# Shaping a minibinder for an Lrp/AsnC ligand binding domain

The target is an Lrp/AsnC ligand binding domain-containing protein from unclassified Theionarchaea, possibly just one domain of it.

Target sequence: MTANFVIPQDVQRFFVLVDVEPGQEDAVMERLTQFPETKEIHLIAGKHDILLCIDIEKKILEESLEKGLKFIKGKIRPLSGVRDTDTLTVGKTFIRKAP

The site spans a helix, with both nonpolar and charged side chains, and a neighbouring strand. The binder is an 87-residue helical minibinder that meets it mainly with its second helix.

Starting binder sequence: SKEADKYVKEEAKALRRLLNKFLKNIGKYEDKEDEKQYRQFVEYGFRRFLEEVEKELMPELKEETRKRYEEVKKLYEKAKEEIKKHQ

Modelled complex:
């Protein structure tokens, strides 16, 4: 059952829930947009402040997971204003395309 | 069908590589969050793969492909015991 999957087969997607220091939401969002890996950024209500979607080049599955986790720890978590992150590694995706 | 055989062969190979890397490092990760992420992804990947093959793809597979599937399935079943010991 194939669907309208939009994600290129050569990427591994991660969603990252980001907690930021109060008042730093816009600054952190701006910094996150500077990464080419960033595909979506959402300011969200609730327990977490930002829902980030990143794509990492996927050549070999185990390397792309390692690369993604290193990117999050090395580039995202150290950003000024970021307090914490929680990683959701994406498995299968369905995205409904507009007609 | 040819698509099912190709998918199963490629996915089995990818999951075997992922499992082997995880087992090589299990219990030795400096960052426990990394170990958690790898464990979750290994378990998710195999669960989905086993379900897809058993429920939908098995009748379409050539015998060679079924043997490859059974080999990786057996490898994961054995590894679950090792994974359990490190929780």
């Amino acid at each position: 059952m194939t669907a309208n999957f939009v994600i290129p087969q050569d990427v591994q997607r991660f969603f990252v829930l980001v907690d930021v220091e109060p008042g730093q939401e816009d600054a952190v969002m701006e910094r996150l947009t500077q990464f080419p890996e960033t595909k979506e950024i959402h300011l969200i209500a609730g327990k977490h402040d930002i829902l980030l979607c990143i794509d990492i080049e996927k050549k070999i599955l185990e390397e792309s997971l390692e690369k993604g986790l290193k990117f999050i720890k090395g580039k995202i978590r150290p950003l000024s204003g970021v307090r914490d992150t929680d990683t959701l590694t994406v498995g299968k995706t369905f995205i409904r395309k507009a007609p | 069908s040819k698509e099912a055989d190709k998918y199963v062969k490629e996915e089995a190979k990818a999951l075997r590589r992922l499992l082997n890397k995880f087992l090589k490092n299990i219990g030795k990760y400096e960052d426990k969050e990394d170990e958690k992420q790898y464990r979750q992804f290994v378990e998710y990947g195999f669960r989905r793969f086993l379900e897809e093959v058993e429920k939908e793809l098995m009748p379409e597979l050539k015998e060679e492909t079924r043997k490859r599937y059974e080999e990786v399935k057996k490898l994961y079943e054995k590894a679950k015991e090792e994974i359990k010991k490190h929780q």

All structures and binding effects here are computed predictions, not measurements. Each design mutates the template, the best binder so far, and is compared with it.

## Design 1

Mutating aspartate 34 to glutamate, phenylalanine 41 to tyrosine and tyrosine 44 to asparagine is predicted to impair binding. No reliable complex emerges. Phe41 rests against the target's Leu61, Leu65 and Thr89, where an added hydroxyl may be costly to bury. The template stays.

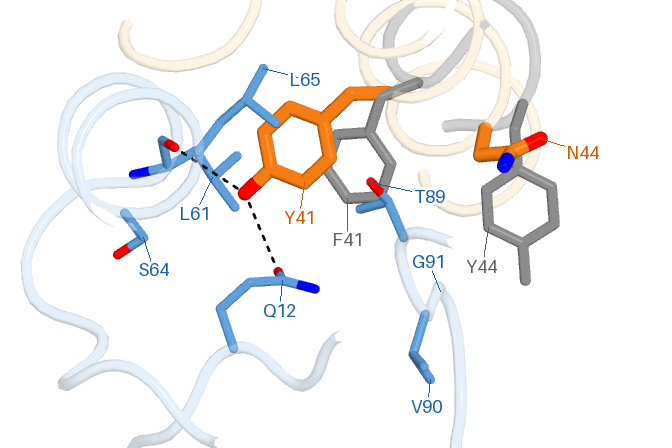
Phenylalanine 41 to tyrosine and tyrosine 44 to asparagine near target Leu61, Leu65 and Gly91, with old side chains gray, new ones orange and target residues blue. Here and below, any dashes link polar atoms that lie close in one sampled model; the discussion ignores those that don't recur across predictions.

## Design 2

Aspartate 34 to glutamate, glutamine 37 to valine and tyrosine 38 to arginine bring a large predicted gain. The longer Glu34 keeps the salt bridge to target Lys73 and also reaches Leu69. Val37 gives up glutamine's hydrogen bonds but still packs against target Leu69 and Thr87. Arg38 preserves tyrosine's contact with target Leu65 and Leu69 while pairing with Glu66.

The binder shifts, and all three mutations enter the template. Long charged side chains seem to suit this helix, covering leucines with their stems and meeting opposite charges with their tips.

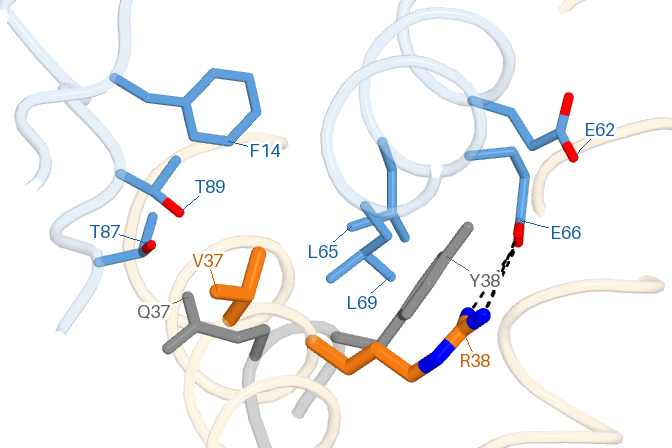
Glutamine 37 to valine and tyrosine 38 to arginine near target Glu66, Leu69 and Thr87.

## Design 3

Changing lysine 2 to serine, valine 8 to alanine and glycine 45 to asparagine is expected to enhance affinity. Positions 2 and 8 make no lasting target contact, while Asn45, in the second helix, packs against target Leu61, which glycine only grazed. The binder moves again: its Leu15 replaces Glu11 against that leucine, and its Lys21 pairs with target Glu62 and Glu66. This becomes the template.

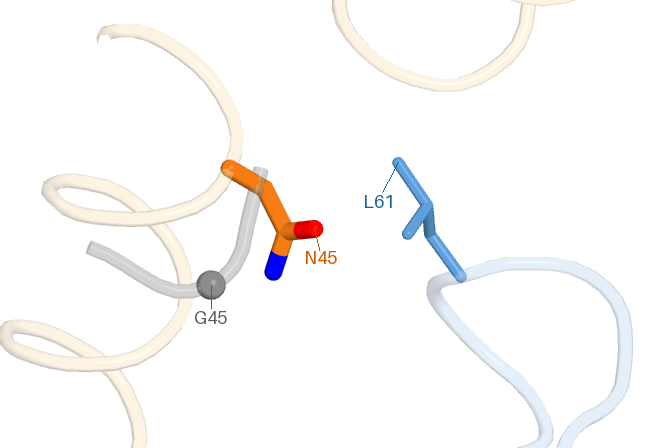
Glycine 45 to asparagine beside target Leu61.

## Design 4

Tyrosine 44 to asparagine with leucine 75 to alanine is predicted to improve binding. Position 75 lies outside the interface. Asn44 retains tyrosine's contact with target Gly91 and hydrogen-bonds to the backbone of Thr89 and Val90, a plausible source of the gain. Binder Asn45 turns from target Leu61 to bond with Lys58. Both mutations are kept.

Glu34 and Asn44 both appeared in Design 1, so either Tyr41 caused that loss or they depend on their surroundings.

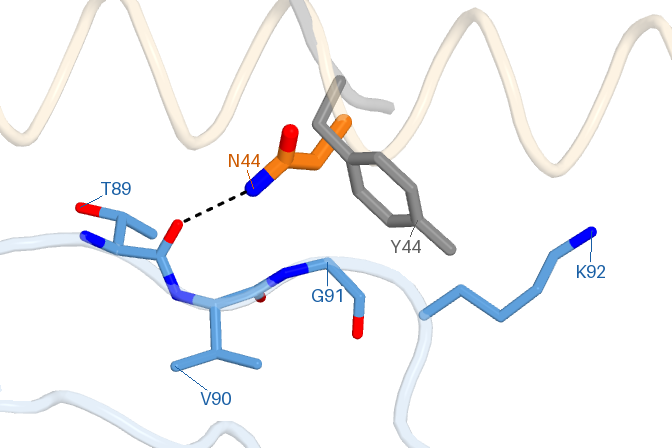
Tyrosine 44 to asparagine beside target Thr89, Val90 and Gly91.

## Design 5

A large predicted loss follows alanine 14 to valine, arginine 38 to methionine and asparagine 45 to tyrosine. The binder cannot be placed with confidence. Methionine cannot form the salt bridge to target Glu66, and the larger residues at 14 and 45 may crowd target Leu61.

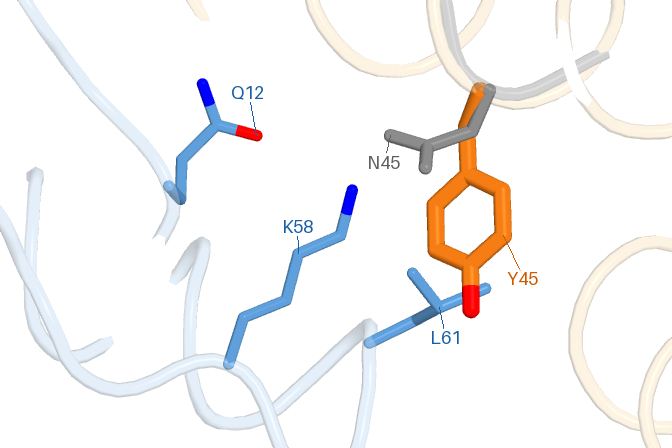
Asparagine 45 to tyrosine, overlaid on the template's pose, near target Lys58 and Leu61.

## Design 6

Leucine 15 to phenylalanine, glutamate 34 to isoleucine and asparagine 44 to proline are expected to reduce affinity sharply. The binding mode becomes uncertain. Isoleucine cannot pair with target Lys73, while proline lacks asparagine's side-chain amide and tends to disrupt helices.

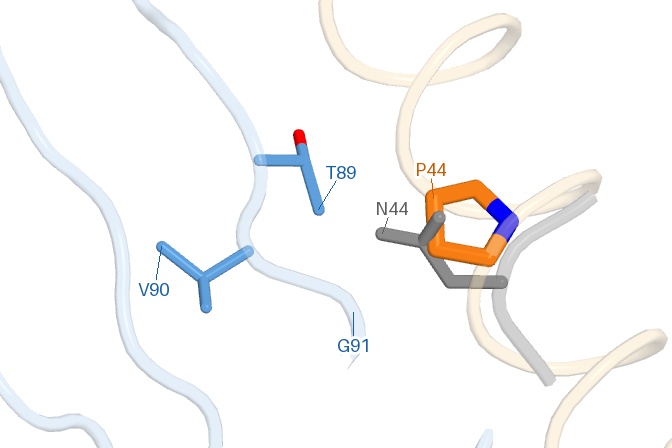
Asparagine 44 to proline near target Thr89, Val90 and Gly91.

## Design 7

Mutating lysine 21 to asparagine, lysine 36 to arginine and asparagine 45 to glutamate gives a predicted loss. Arg36 keeps the bridge to target Asp86 and adds a backbone bond to Thr87; Glu45 pairs with target Lys58 and touches Leu61. Asn21, however, loses the bridge to target Glu62, which may outweigh these additions.

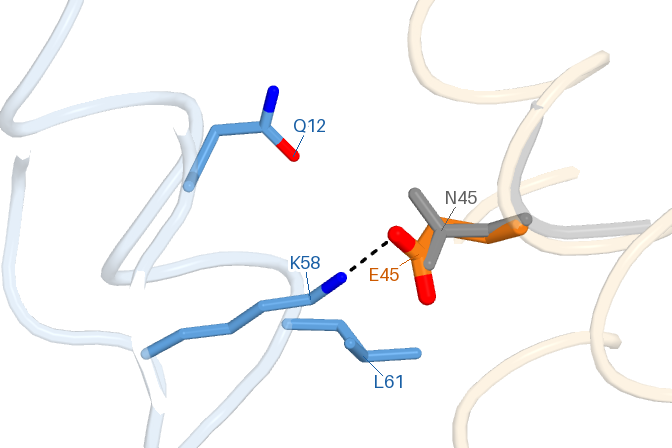
Asparagine 45 to glutamate near target Lys58 and Leu61.

## Design 8

Glutamate 11 to lysine, glutamate 33 to aspartate and arginine 48 to lysine are predicted to impair binding. Lys11 packs against target Leu61, and position 48 remains a positive charge near target Lys58. The shorter Asp33 keeps its hydrogen bonds to target Thr85 and Thr87, but loses Arg77 and sits near the like-charged Asp86.

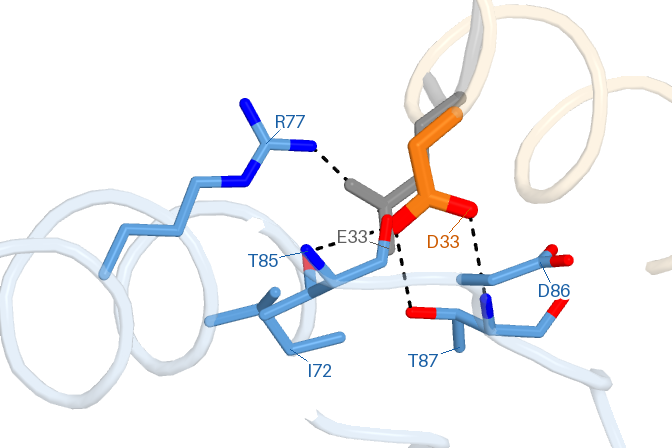
Glutamate 33 to aspartate near target Arg77, Asp86 and Thr87.

## Design 9

Lysine 6 to arginine with glutamate 34 to aspartate produces a large predicted loss. No dependable pose remains. Since position 6 has no lasting target contact, suspicion falls on Asp34, probably too short to both cover target Leu69 and pair with Lys73.

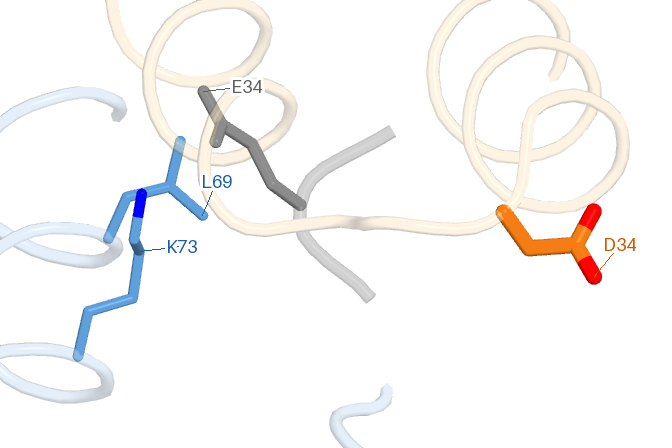
Glutamate 34 to aspartate, overlaid on the template's pose, near target Leu69 and Lys73.

## Design 10

Changing leucine 18 to tyrosine, lysine 21 to glutamate and glutamate 34 to serine is expected to reduce affinity greatly. Tyr18 gains packing against target Glu62 and Leu65. Yet the charge reversal at 21 breaks the bridge to target Glu62, and Ser34 loses Lys73 and only brushes Leu69.

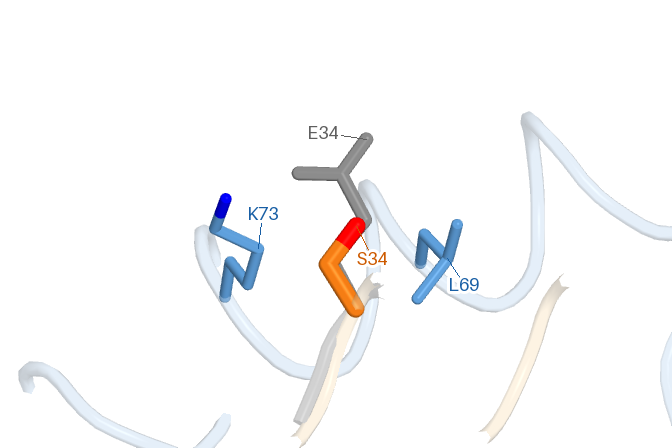
Glutamate 34 to serine near target Leu69 and Lys73.

## Design 11

Lysine 21 to glutamine and asparagine 45 to aspartate are predicted to impair binding severely. Neutral Gln21 releases target Glu62. Asp45 loses the bond to target Lys58 despite its complementary charge, and binder Val37 and Arg38 lose some packing.

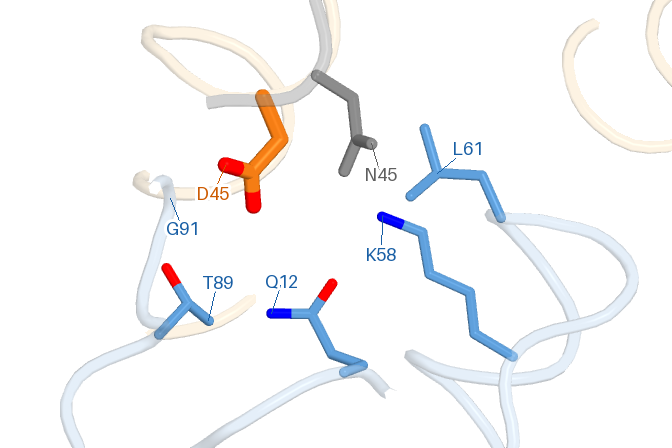
Asparagine 45 to aspartate near target Lys58, Thr89 and Gly91.

## Design 12

Glutamate 34 to aspartate, arginine 39 to glutamate and arginine 47 to glutamate cause a steep predicted loss. The complex is no longer modelled reliably. Neither arginine holds the target, so the shortened residue 34 is again suspect, although the charge reversals may contribute.

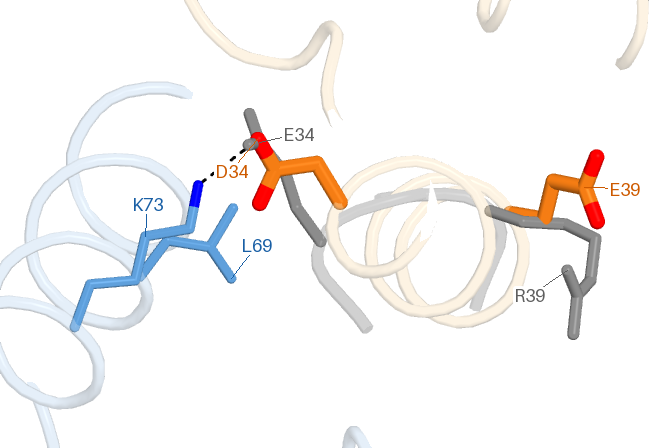
Glutamate 34 to aspartate and arginine 39 to glutamate, with target Leu69 and Lys73.

## Design 13

Mutating glutamate 33 to aspartate and asparagine 45 to leucine is expected to reduce affinity. As in Design 8, Asp33 misses target Arg77 and lies near Asp86. Leu45 cannot hydrogen-bond to target Lys58 and makes only marginal contact with Leu61.

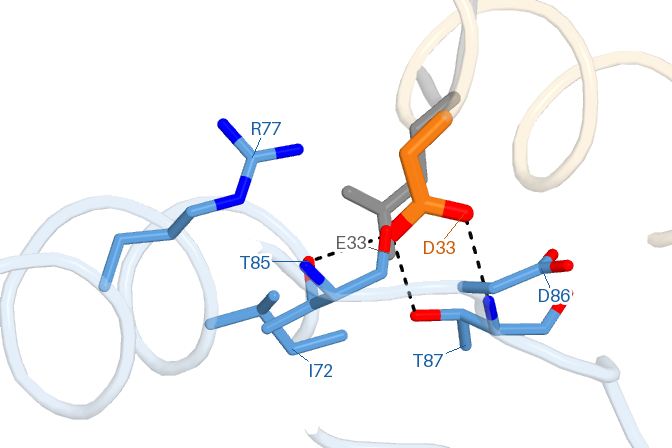
Glutamate 33 to aspartate beside target Arg77, Thr85 and Asp86.

## Design 14

Arginine 38 to tyrosine with arginine 68 to lysine brings a large predicted loss. Position 68, in the third helix, is away from the interface. The restored Tyr38 touches target Leu65 but loses Leu69 and the Glu66 bridge. Binder Lys21 picks up that glutamate, apparently without compensating.

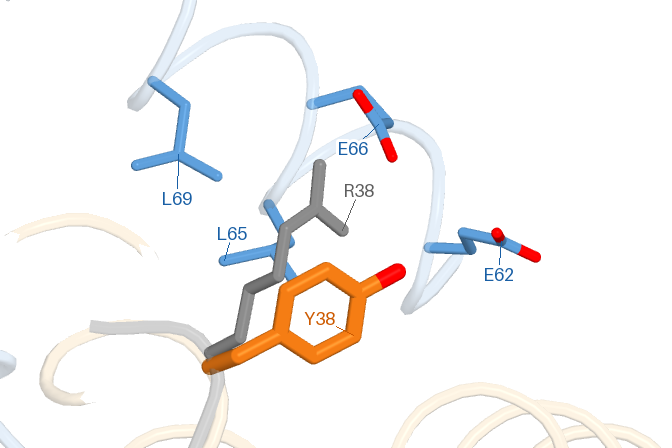
Arginine 38 to tyrosine near target Leu65, Glu66 and Leu69.

## Design 15

Phenylalanine 49 to tyrosine and glutamate 64 to lysine leave predicted binding essentially unchanged. Neither position engages the target before or after, and the template stays.

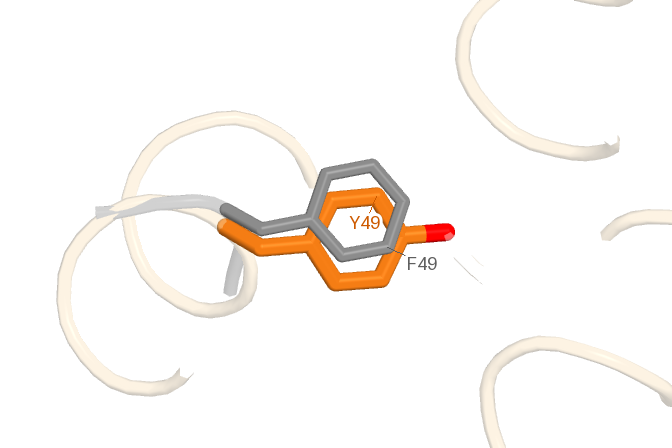
Phenylalanine 49 to tyrosine, with no target residue close enough to draw.

## Design 16

Leucine 15 to serine, arginine 38 to glutamate and asparagine 44 to glycine are predicted to impair binding greatly. Ser15 scarcely reaches target Leu61, Glu38 loses target Glu66 and Leu69, and Gly44 abandons the hydrogen bonds to the target's backbone. Any of these could contribute.

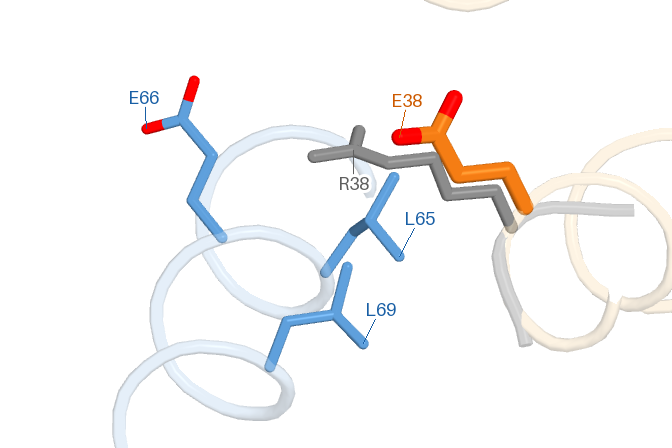
Arginine 38 to glutamate near target Leu65, Glu66 and Leu69.

## Design 17

A large predicted loss accompanies glutamate 11 to histidine and glutamate 34 to serine. Position 11 only skims target Leu61 in either form. Ser34 is the likelier cause, having neither the length to cover target Leu69 nor the charge to pair with Lys73.

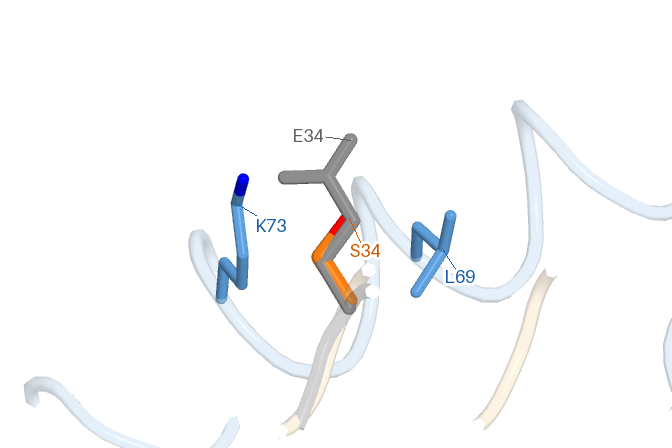
Glutamate 34 to serine beside target Leu69 and Lys73.

## Design 18

Aspartate 31 to tryptophan, glutamate 33 to asparagine and arginine 38 to phenylalanine are expected to reduce affinity markedly. No trustworthy complex results. The mutations remove the charges that pair with target Arg77, from positions 31 and 33, and with target Glu66, from position 38.

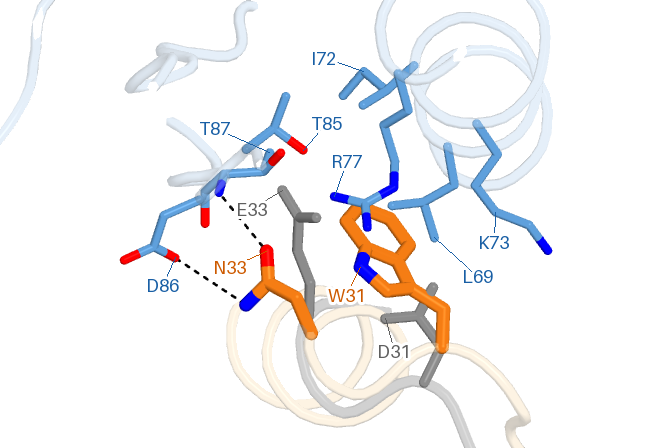
Glutamate 33 to asparagine and aspartate 31 to tryptophan near target Lys73, Arg77 and Asp86.

## What this target wants

Design 4 is the best overall, combining the mutations of Designs 2, 3 and 4. Its interface is confidently modelled, with a large predicted gain over the start.

Final binder sequence: SSEADKYAKEEAKALRRLLNKFLKNIGKYEDKEEEKVRRQFVENNFRRFLEEVEKELMPELKEETRKRYEEVKKAYEKAKEEIKKHQ

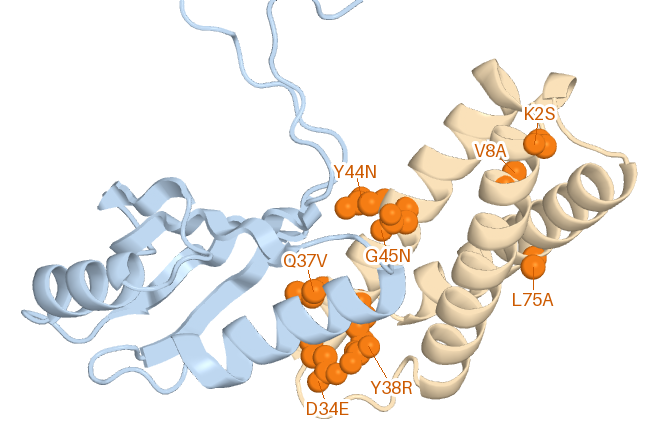
The final complex, with the target pale blue, the binder pale orange and side chains that differ from the start as orange spheres.

Because mutations came in groups, individual preferences are inferences. The predictions favor long, charged binder side chains: Glu34 against target Leu69 and Lys73, Arg38 against target Leu65, Leu69 and Glu66, and Glu33 reaching target Arg77 while bonding to Thr85 and Thr87. Binder Lys21 complements target Glu62.

They also favor nonpolar Leu15, Val37 and Phe41 over the target's leucines, and small amides further along the second helix: Asn44 for the target backbone at Thr89 and Val90, and Asn45 for target Lys58.

They weigh against shortening the glutamates at 33 and 34, removing the positive charge at 21 or 38, and placing proline or glycine at 44. Extra contacts elsewhere do not appear to repay the loss of these pairings.